Designing an antibody Fv against a Streptomyces carrier domain protein

The target is a carrier domain-containing protein from Streptomyces, or possibly one domain of it. The site is a largely helical surface that mixes hydrophobic, polar and charged side chains.

Target sequence: MTTPDPELLAVVRRHLPELTEDTEITEDSPLAELGLDSMRAVDVLFDIEDTFGVSLPDAALRPDTFNSLGGLRAALEQARVSA

Starting antibody Fv: VH: EVQLVQSGAEVKKPGASVKVSCKASGYDLPYHPHYWVRQAPGQGLEWIGEILHGMNYLNFNEKFKSRATLTVDTSTSTAYLELSSLRSEDTAVYYCARKDGRAYWGQGTLVTVSS VL: DIQMTQSPSSLSASVGDRVTITCKASQNIGKSLAWFQQKPGKAPKGLIRSGDTLRSGVPSRFSGSGSGTDFTLTISSLQPEDFATYYCQQRVGGLFTFGQGTKVEIK

A model of the two together, with the target as the first chain:
């Protein structure tokens, strides 16, 4: 079981204000079921870019990138390597 | 290089519609969020709405939601804002912008609404 | 919705002055704040992204600071070309909102 990056988790949580601190989010948690709709996904996109100082690649700007923390982490790692 | 080139100035009568174009070059338009902002004479910046075509995402300032349409034509790499039921207070410079870019703003399109 | 309040609404300054403009968000926006410069008749120009990151080609006399709710744009030594209106913009909460602007005028 992979422990999520705390900074990435913090980004996602601030865009899901209905969640309580007791709600566990793991690498595989289905973010759509936790309330991450397409509007919030776009906000998460830009918050990640601001928080981590990167530009996400065009390939990451697809709905399946936002299915889970694992997807977001992979996109972030790709952005860091391509830089 | 990334460029956003907008259509020319328009003069319209109240009740008409206007369609402002924003031609993009230097990137894949459907995969970048674009937003539209206007500025009435002597006033601040007012956000109208945004589109991310590749994710079927549209979002509007509630003030404009009933009158504004945002579209993208991928074959011509052009984004469009259409604003209907124009009023004199819609007189403004209209800008398109790419959200993630530095200074990636179109040059602005003056729309004047007068009788 | 997240409200952005800039202070001051306007200021007068001389070439060489240190200028500080503040922007306050109504709730925590992390570092998701940008600063823009606009001269009359021109499109806005991005200065700062992510609260403190200078965009390419922007002079080093510009700097940004802050996170959460309180943000500051500083011009360390005002130049003649810096007389403009400055806007903050937040990118959290589903809506883009601009501060009302701060007009920097020559004294």
């Amino acid at each position: 079981m992979t422990t999520p990056d705390p900074e990435l988790l913090a980004v996602v949580r601030r865009h899901l204000p209905e969640l309580t601190e007791d709600t566990e989010i793991t690498e595989d948690s289905p973010l759509a079921e936790l309330g991450l709709d397409s509007m919030r996904a776009v906000d998460v996109l830009f918050d990640i870019e601001d928080t981590f100082g990167v530009s996400l690649p065009d390939a990451a700007l697809r709905p399946d990138t936002f299915n889970s923390l694992g997807g977001l982490r992979a996109a972030l790692e790709q952005a860091r390597v391509s830089a | 290089e990334v460029q956003l080139v907008q259509s020319g100035a328009e003069v319209k009568k109240p009740g008409a519609s206007v369609k402002v174009s924003c031609k993009a070059s230097g990137y894949d338009l459907p995969y970048h969020p674009h937003y539209w902002v206007r500025q009435a004479p002597g006033q601040g910046l007012e956000w109208i709405g945004e589109i991310l075509h590749g994710m079927n995402y549209l979002n509007f300032n509630e003030k404009f939601k009933s009158r504004a349409t945002l579209t993208v034509d991928t074959s011509t790499s052009t984004a469009y804002l259409e604003l209907s039921s124009l009023r004199s207070e819609d007189t403004a410079v209209y800008y398109c912008a790419r959200k993630d870019g530095r200074a990636y703003w179109g040059q602005g399109t003056l729309v004047t609404v007068s009788s | 919705d997240i409200q952005m309040t800039q202070s001051p609404s306007s200021l007068s300054a001389s070439v060489g002055d240190r200028v500080t403009i503040t922007c306050k968000a109504s709730q925590n926006i992390g570092k998701s704040l940008a600063w823009f410069q606009q001269k009359p008749g021109k499109a806005p120009k991005g200065l700062i992204r992510s609260g403190d990151t200078l965009r390419s080609g922007v002079p080093s006399r510009f700097s940004g600071s802050g996170s959460g709710t309180d943000f500051t744009l500083t011009i360390s030594s005002l130049q003649p070309e810096d007389f403009a209106t400055y806007y903050c913009q937040q990118r959290v909460g589903g809506l883009f909102t601009f501060g009302q602007g701060t007009k920097v005028e020559i004294k």

Residues marked heavy or light belong to the binder, and numbering runs sequentially along each chain. All structures and binding effects here are computed predictions, not experimental findings. Each mutant is made from and compared with the current lead, initially the starting design.

Q: Suppose light K31E is introduced into the binder. What happens to its binding?

A: It probably weakens, and the substitution is dropped. A positive charge in CDR-L1 becomes negative, but neither version has a reliable position on the target, so contacts cannot explain the loss.

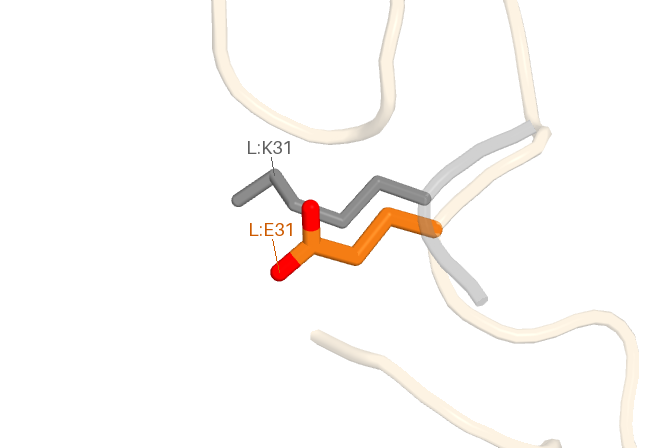
Light K31E, with the old binder laid onto the new pose, the old side chain gray and the new one orange; target residues, blue in close-ups, are too distant to draw here. Each close-up shows one of several predicted models, with close polar atoms joined by dashes; only those that persist from model to model count as bonds in the text.

Q: Suppose someone swaps in light G93K. Is that an upgrade for binding?

A: No, the prediction is more of a wash, and the current lead stays. Adding a long, charged side chain to CDR-L3 leaves the binding mode uncertain.

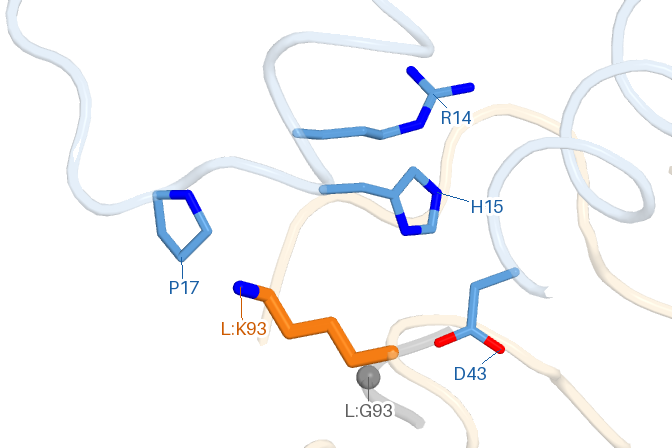
Light G93K with target R14, H15, P17 and D43.

Q: Does light S50E/R91L cost us anything in predicted binding?

A: Yes, some binding is likely lost, so neither substitution is kept. CDR-L2 gains an acid and CDR-L3 trades a positive charge for a hydrophobic group. With no dependable pose before or after, the cause is unclear.

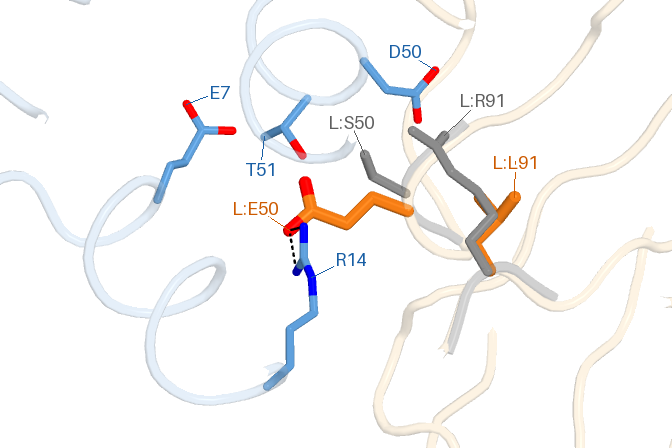
Light S50E/R91L with target E7, R14, D50 and T51, the old binder laid onto the new pose.

Q: What happens to binding in the heavy Y31R/light G30D mutant?

A: It likely goes down, and the starting design remains the current lead. Arginine replaces an aromatic ring in CDR-H1, and aspartate replaces a flexible glycine in CDR-L1. The placement is still uncertain, and the two effects cannot be separated.

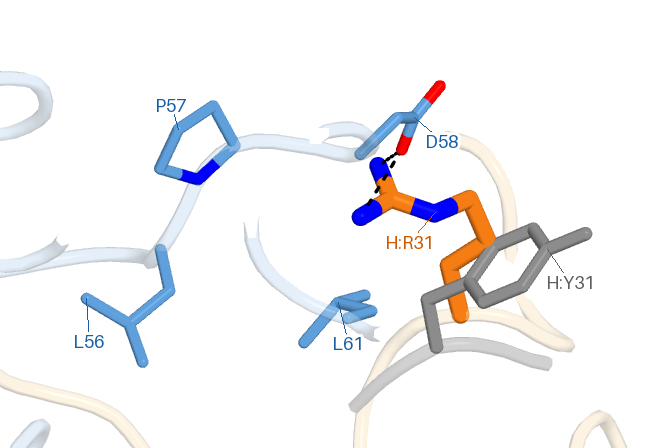
Heavy Y31R with target L56, P57, D58 and L61, the old binder laid onto the new pose.

Q: Does heavy M55F/K99R sacrifice predicted binding strength?

A: No, predicted strength improves, and this mutant becomes the current lead. The binder now takes a well-defined position. Heavy F55 in CDR-H2 nestles against target L61, R62, P63 and F66, while heavy R99 in CDR-H3 lies against target F46.

A rigid phenyl ring plausibly suits that mostly hydrophobic patch better than flexible methionine, and arginine's flat guanidinium group can rest on an aromatic ring. Because the substitutions arrive together, neither earns the credit alone.

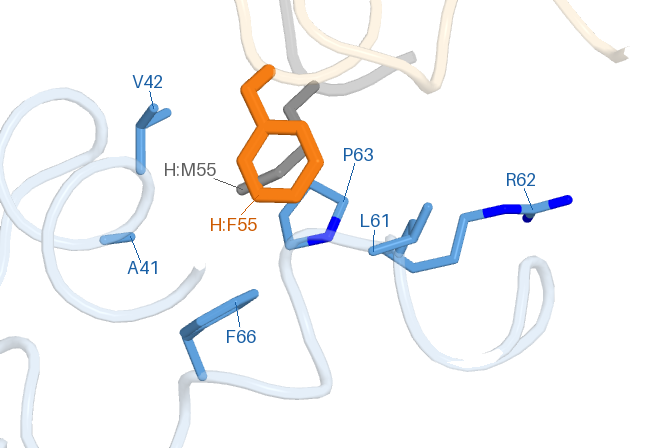
Heavy M55F with target A41, V42, L61, R62, P63 and F66.

Q: Can you predict the consequence of light S32L for target engagement?

A: Probably weaker engagement, so serine stays. Light S32 in CDR-L1 only grazes target D50, yet with leucine the pose becomes uncertain. A nonpolar side chain may be a poor neighbor for a carboxylate, which prefers water or hydrogen-bond donors.

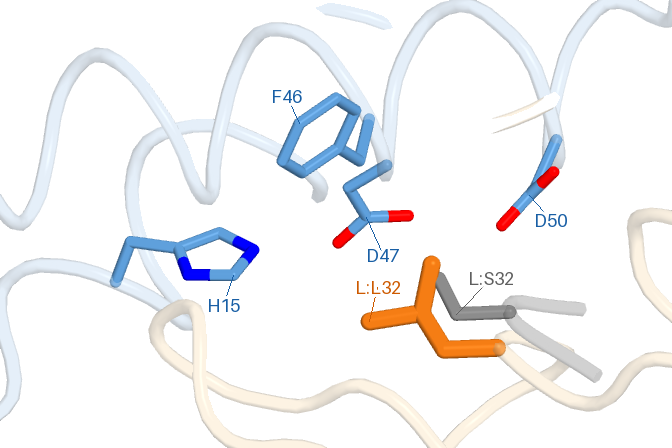
Light S32L with target H15, F46, D47 and D50, the mutant laid onto the earlier design's pose.

Q: Suppose heavy R102Y is introduced. What happens to binding?

A: Probably little change at all, and the current lead stands. Heavy R102 in CDR-H3 just brushes target S55, and tyrosine makes no lasting contact, which suggests a peripheral position.

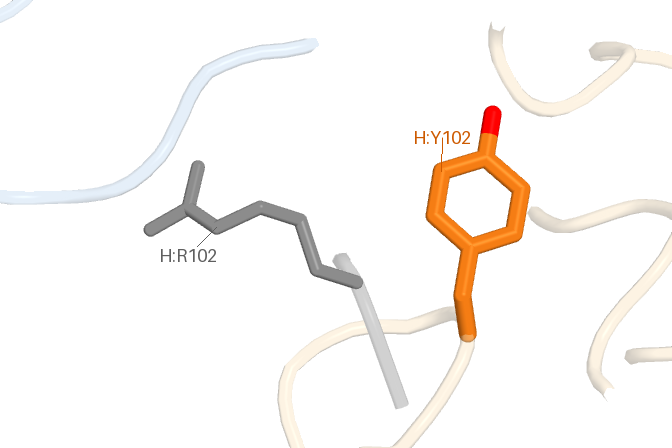
Heavy R102Y, the old binder laid onto the new pose, with no target residue near enough to draw.

Q: Suppose someone swaps in heavy Y31N/light R91L. Is that an upgrade for binding?

A: No, it is a large predicted downgrade and is discarded. In the current lead, heavy Y31 rests against target L61 and R62, and light R91 forms a salt bridge with target D50. Asparagine lacks the broad ring, leucine lacks the charge, and the mutant has no reliable pose. Either substitution, or both, could be responsible.

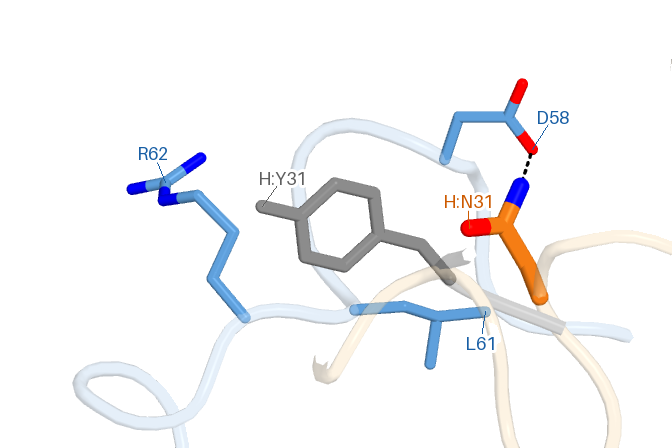
Heavy Y31N with target D58, L61 and R62.

Q: Does heavy L52F cost us anything in predicted binding?

A: No, it brings a large predicted gain and becomes the current lead. This CDR-H2 residue touches target V42 both before and after, so its own contacts do not explain the size of the effect.

Elsewhere, framework residue light R49 now presses against target V54 and hydrogen-bonds to target S55. Heavy Y31 leaves target L61, and light R91 loses its salt bridge to target D50. The larger ring may fill the hydrophobic surface better and shift how the whole Fv sits.

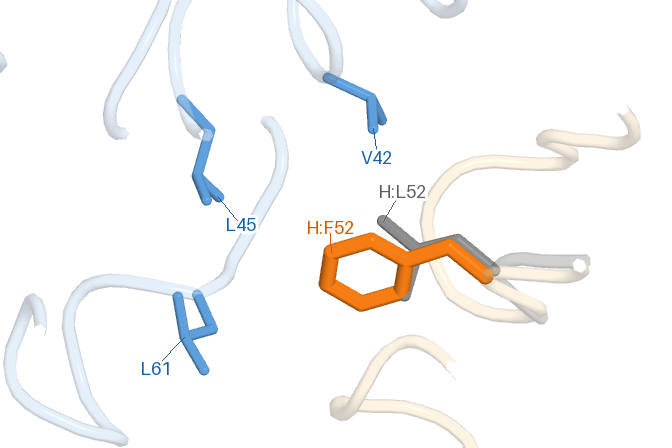
Heavy L52F with target V42, L45 and L61.

Q: What happens to binding in the heavy Y57S/D100E mutant?

A: It likely goes down sharply, and the pair is dropped. Heavy Y57 in CDR-H2 covers target M39 and V42, whereas heavy D100 in CDR-H3 only skims target L61. The mutant no longer docks in a defined way. Losing the ring over a hydrophobic patch is a plausible cause, though the longer acid may also contribute.

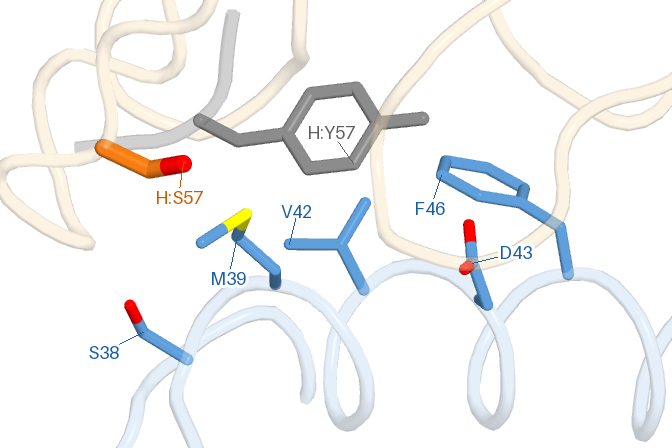
Heavy Y57S with target S38, M39, V42, D43 and F46.

Q: Does light S32R sacrifice predicted binding strength?

A: No, modelled strength is preserved, but without a clear gain the current lead stays. Light S32 by now touches and hydrogen-bonds to target D50. Arginine still touches that residue but exchanges the hydrogen bond for a salt bridge with target D47, and heavy G101 gains a backbone hydrogen bond to target S55. The cost of desolvating and ordering a long side chain may offset these additions.

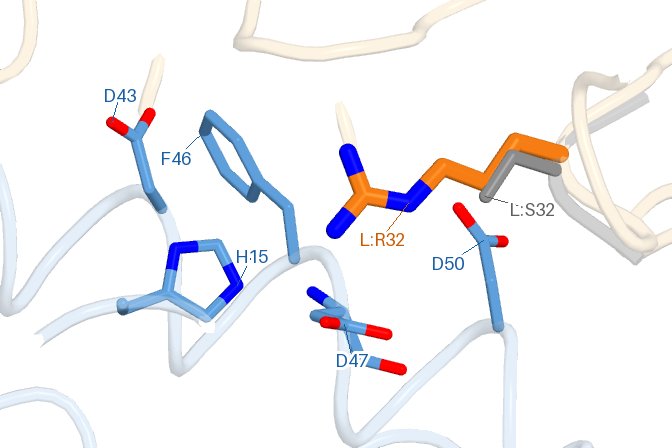
Light S32R with target H15, D43, F46, D47 and D50.

Q: Can you predict the consequence of heavy P33L/light R91S for target engagement?

A: Probably stronger engagement, and both substitutions join the current lead. Heavy L33 in CDR-H1 meets target F46, as the proline does. Light R91 has no stable contact at this stage, and the serine replacing it lightly touches target D50.

Heavy F52 now also reaches target L45 and F46. In exchange, heavy E50 leaves target F46, light S32 stops packing against target D50, and light S50 loses a hydrogen bond to the backbone of target E49. Closer hydrophobic packing around target F46 may outweigh those losses, but neither substitution is tested alone.

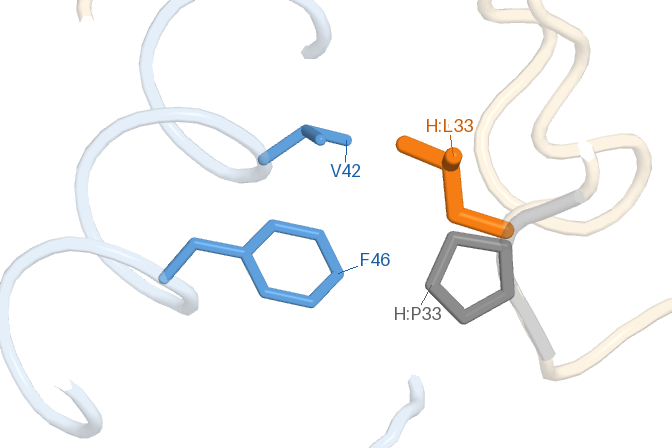
Heavy P33L with target V42 and F46.

Q: Suppose heavy Y57F is introduced. What happens to binding?

A: It probably weakens greatly, so tyrosine stays. Both rings lie against target M39 and V42, and the contacts do not explain the drop. Only the hydroxyl is removed, which suggests that it matters, perhaps through bound water or the shape of the loop.

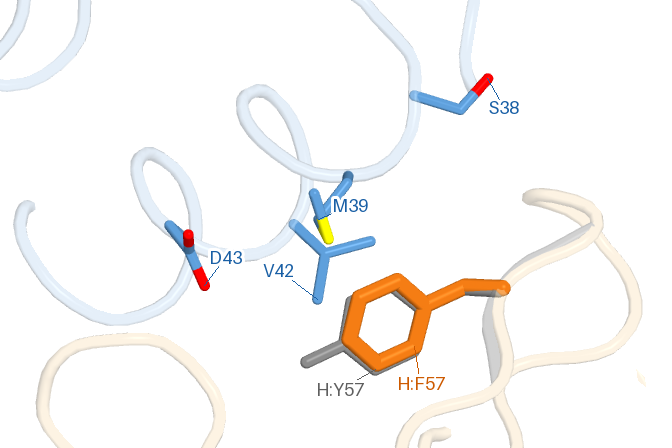
Heavy Y57F with target S38, M39, V42 and D43.

Q: Suppose someone swaps in heavy G54K/D100S. Is that an upgrade for binding?

A: No, a steep downgrade is predicted, and the current lead stands. Heavy G54 in CDR-H2 scarcely reaches target P63, whereas lysine presses against it. Heavy position 100 makes no steady contact as either residue.

Three interactions disappear elsewhere: the salt bridge from heavy D28 to target R62, heavy H32 against target L61, and heavy F52 against target F46. Lysine may crowd the interface or distort a turn that needs glycine, although this pair alone cannot show which substitution is responsible.

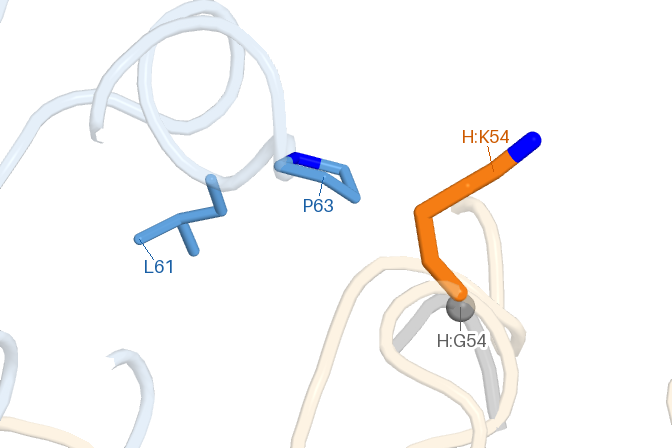
Heavy G54K with target L61 and P63.

Q: Does heavy D100S alone cost us anything in predicted binding?

A: No cost is predicted; binding holds, and the current lead is retained. Neither aspartate nor serine keeps a contact with the target. This points to heavy G54K as the likely source of the preceding loss.

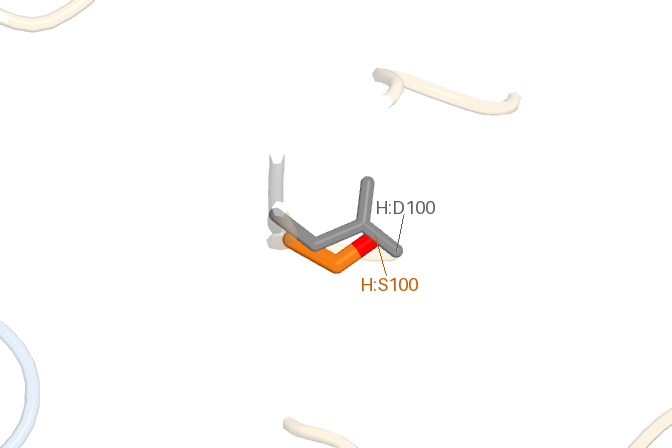
Heavy D100S, with no target residue near enough to draw.

The best design overall carries heavy P33L/L52F/M55F/K99R and light R91S. It has a confidently modelled interface and is predicted to bind far better than the starting design.

Final sequence: VH: EVQLVQSGAEVKKPGASVKVSCKASGYDLPYHLHYWVRQAPGQGLEWIGEIFHGFNYLNFNEKFKSRATLTVDTSTSTAYLELSSLRSEDTAVYYCARRDGRAYWGQGTLVTVSS VL: DIQMTQSPSSLSASVGDRVTITCKASQNIGKSLAWFQQKPGKAPKGLIRSGDTLRSGVPSRFSGSGSGTDFTLTISSLQPEDFATYYCQQSVGGLFTFGQGTKVEIK

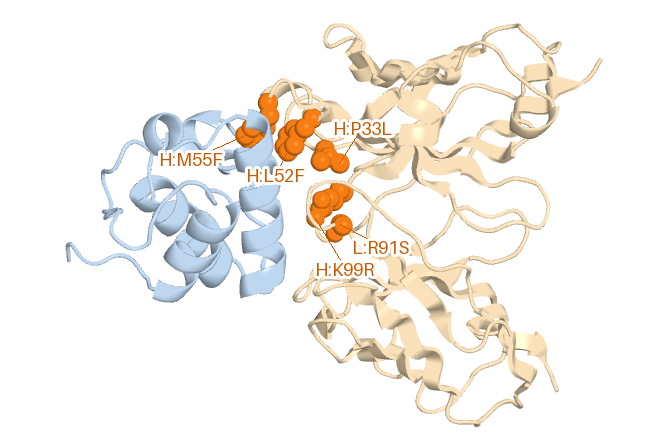
The whole final complex, with the target pale blue, the binder pale orange and the side chains that differ from the start as orange spheres.

Against this target, the predictions favor an aromatic CDR-H2 laid over the hydrophobic surface. Heavy F52 covers target V42, L45 and F46. Heavy F55 sits among target A41, V42, L61, R62, P63 and F66, with a backbone hydrogen bond to target S38. Heavy Y57 covers target M39 and V42, where phenylalanine is no substitute.

Around this core, heavy L33 and R99 offer a hydrophobic side chain and a long cationic one to target F46. The rings of heavy Y31 and H32 meet target R62 and L61 respectively, and acidic heavy D28 pairs with target R62. The light chain supplies polar partners: light S32 and S50 hydrogen-bond to target D50, and light R49 to the backbone of target V54.

The predictions argue against leucine at light 32, against replacing heavy Y57 and, by inference, against a long side chain in place of heavy G54. Replacing heavy Y31 or putting leucine at light 91 also looks risky, though these changes appear only in pairs. The single substitutions at heavy 100 and 102 make little difference, so the modelled priority is close aromatic packing at the center of the site, with polar side chains along its acidic edge.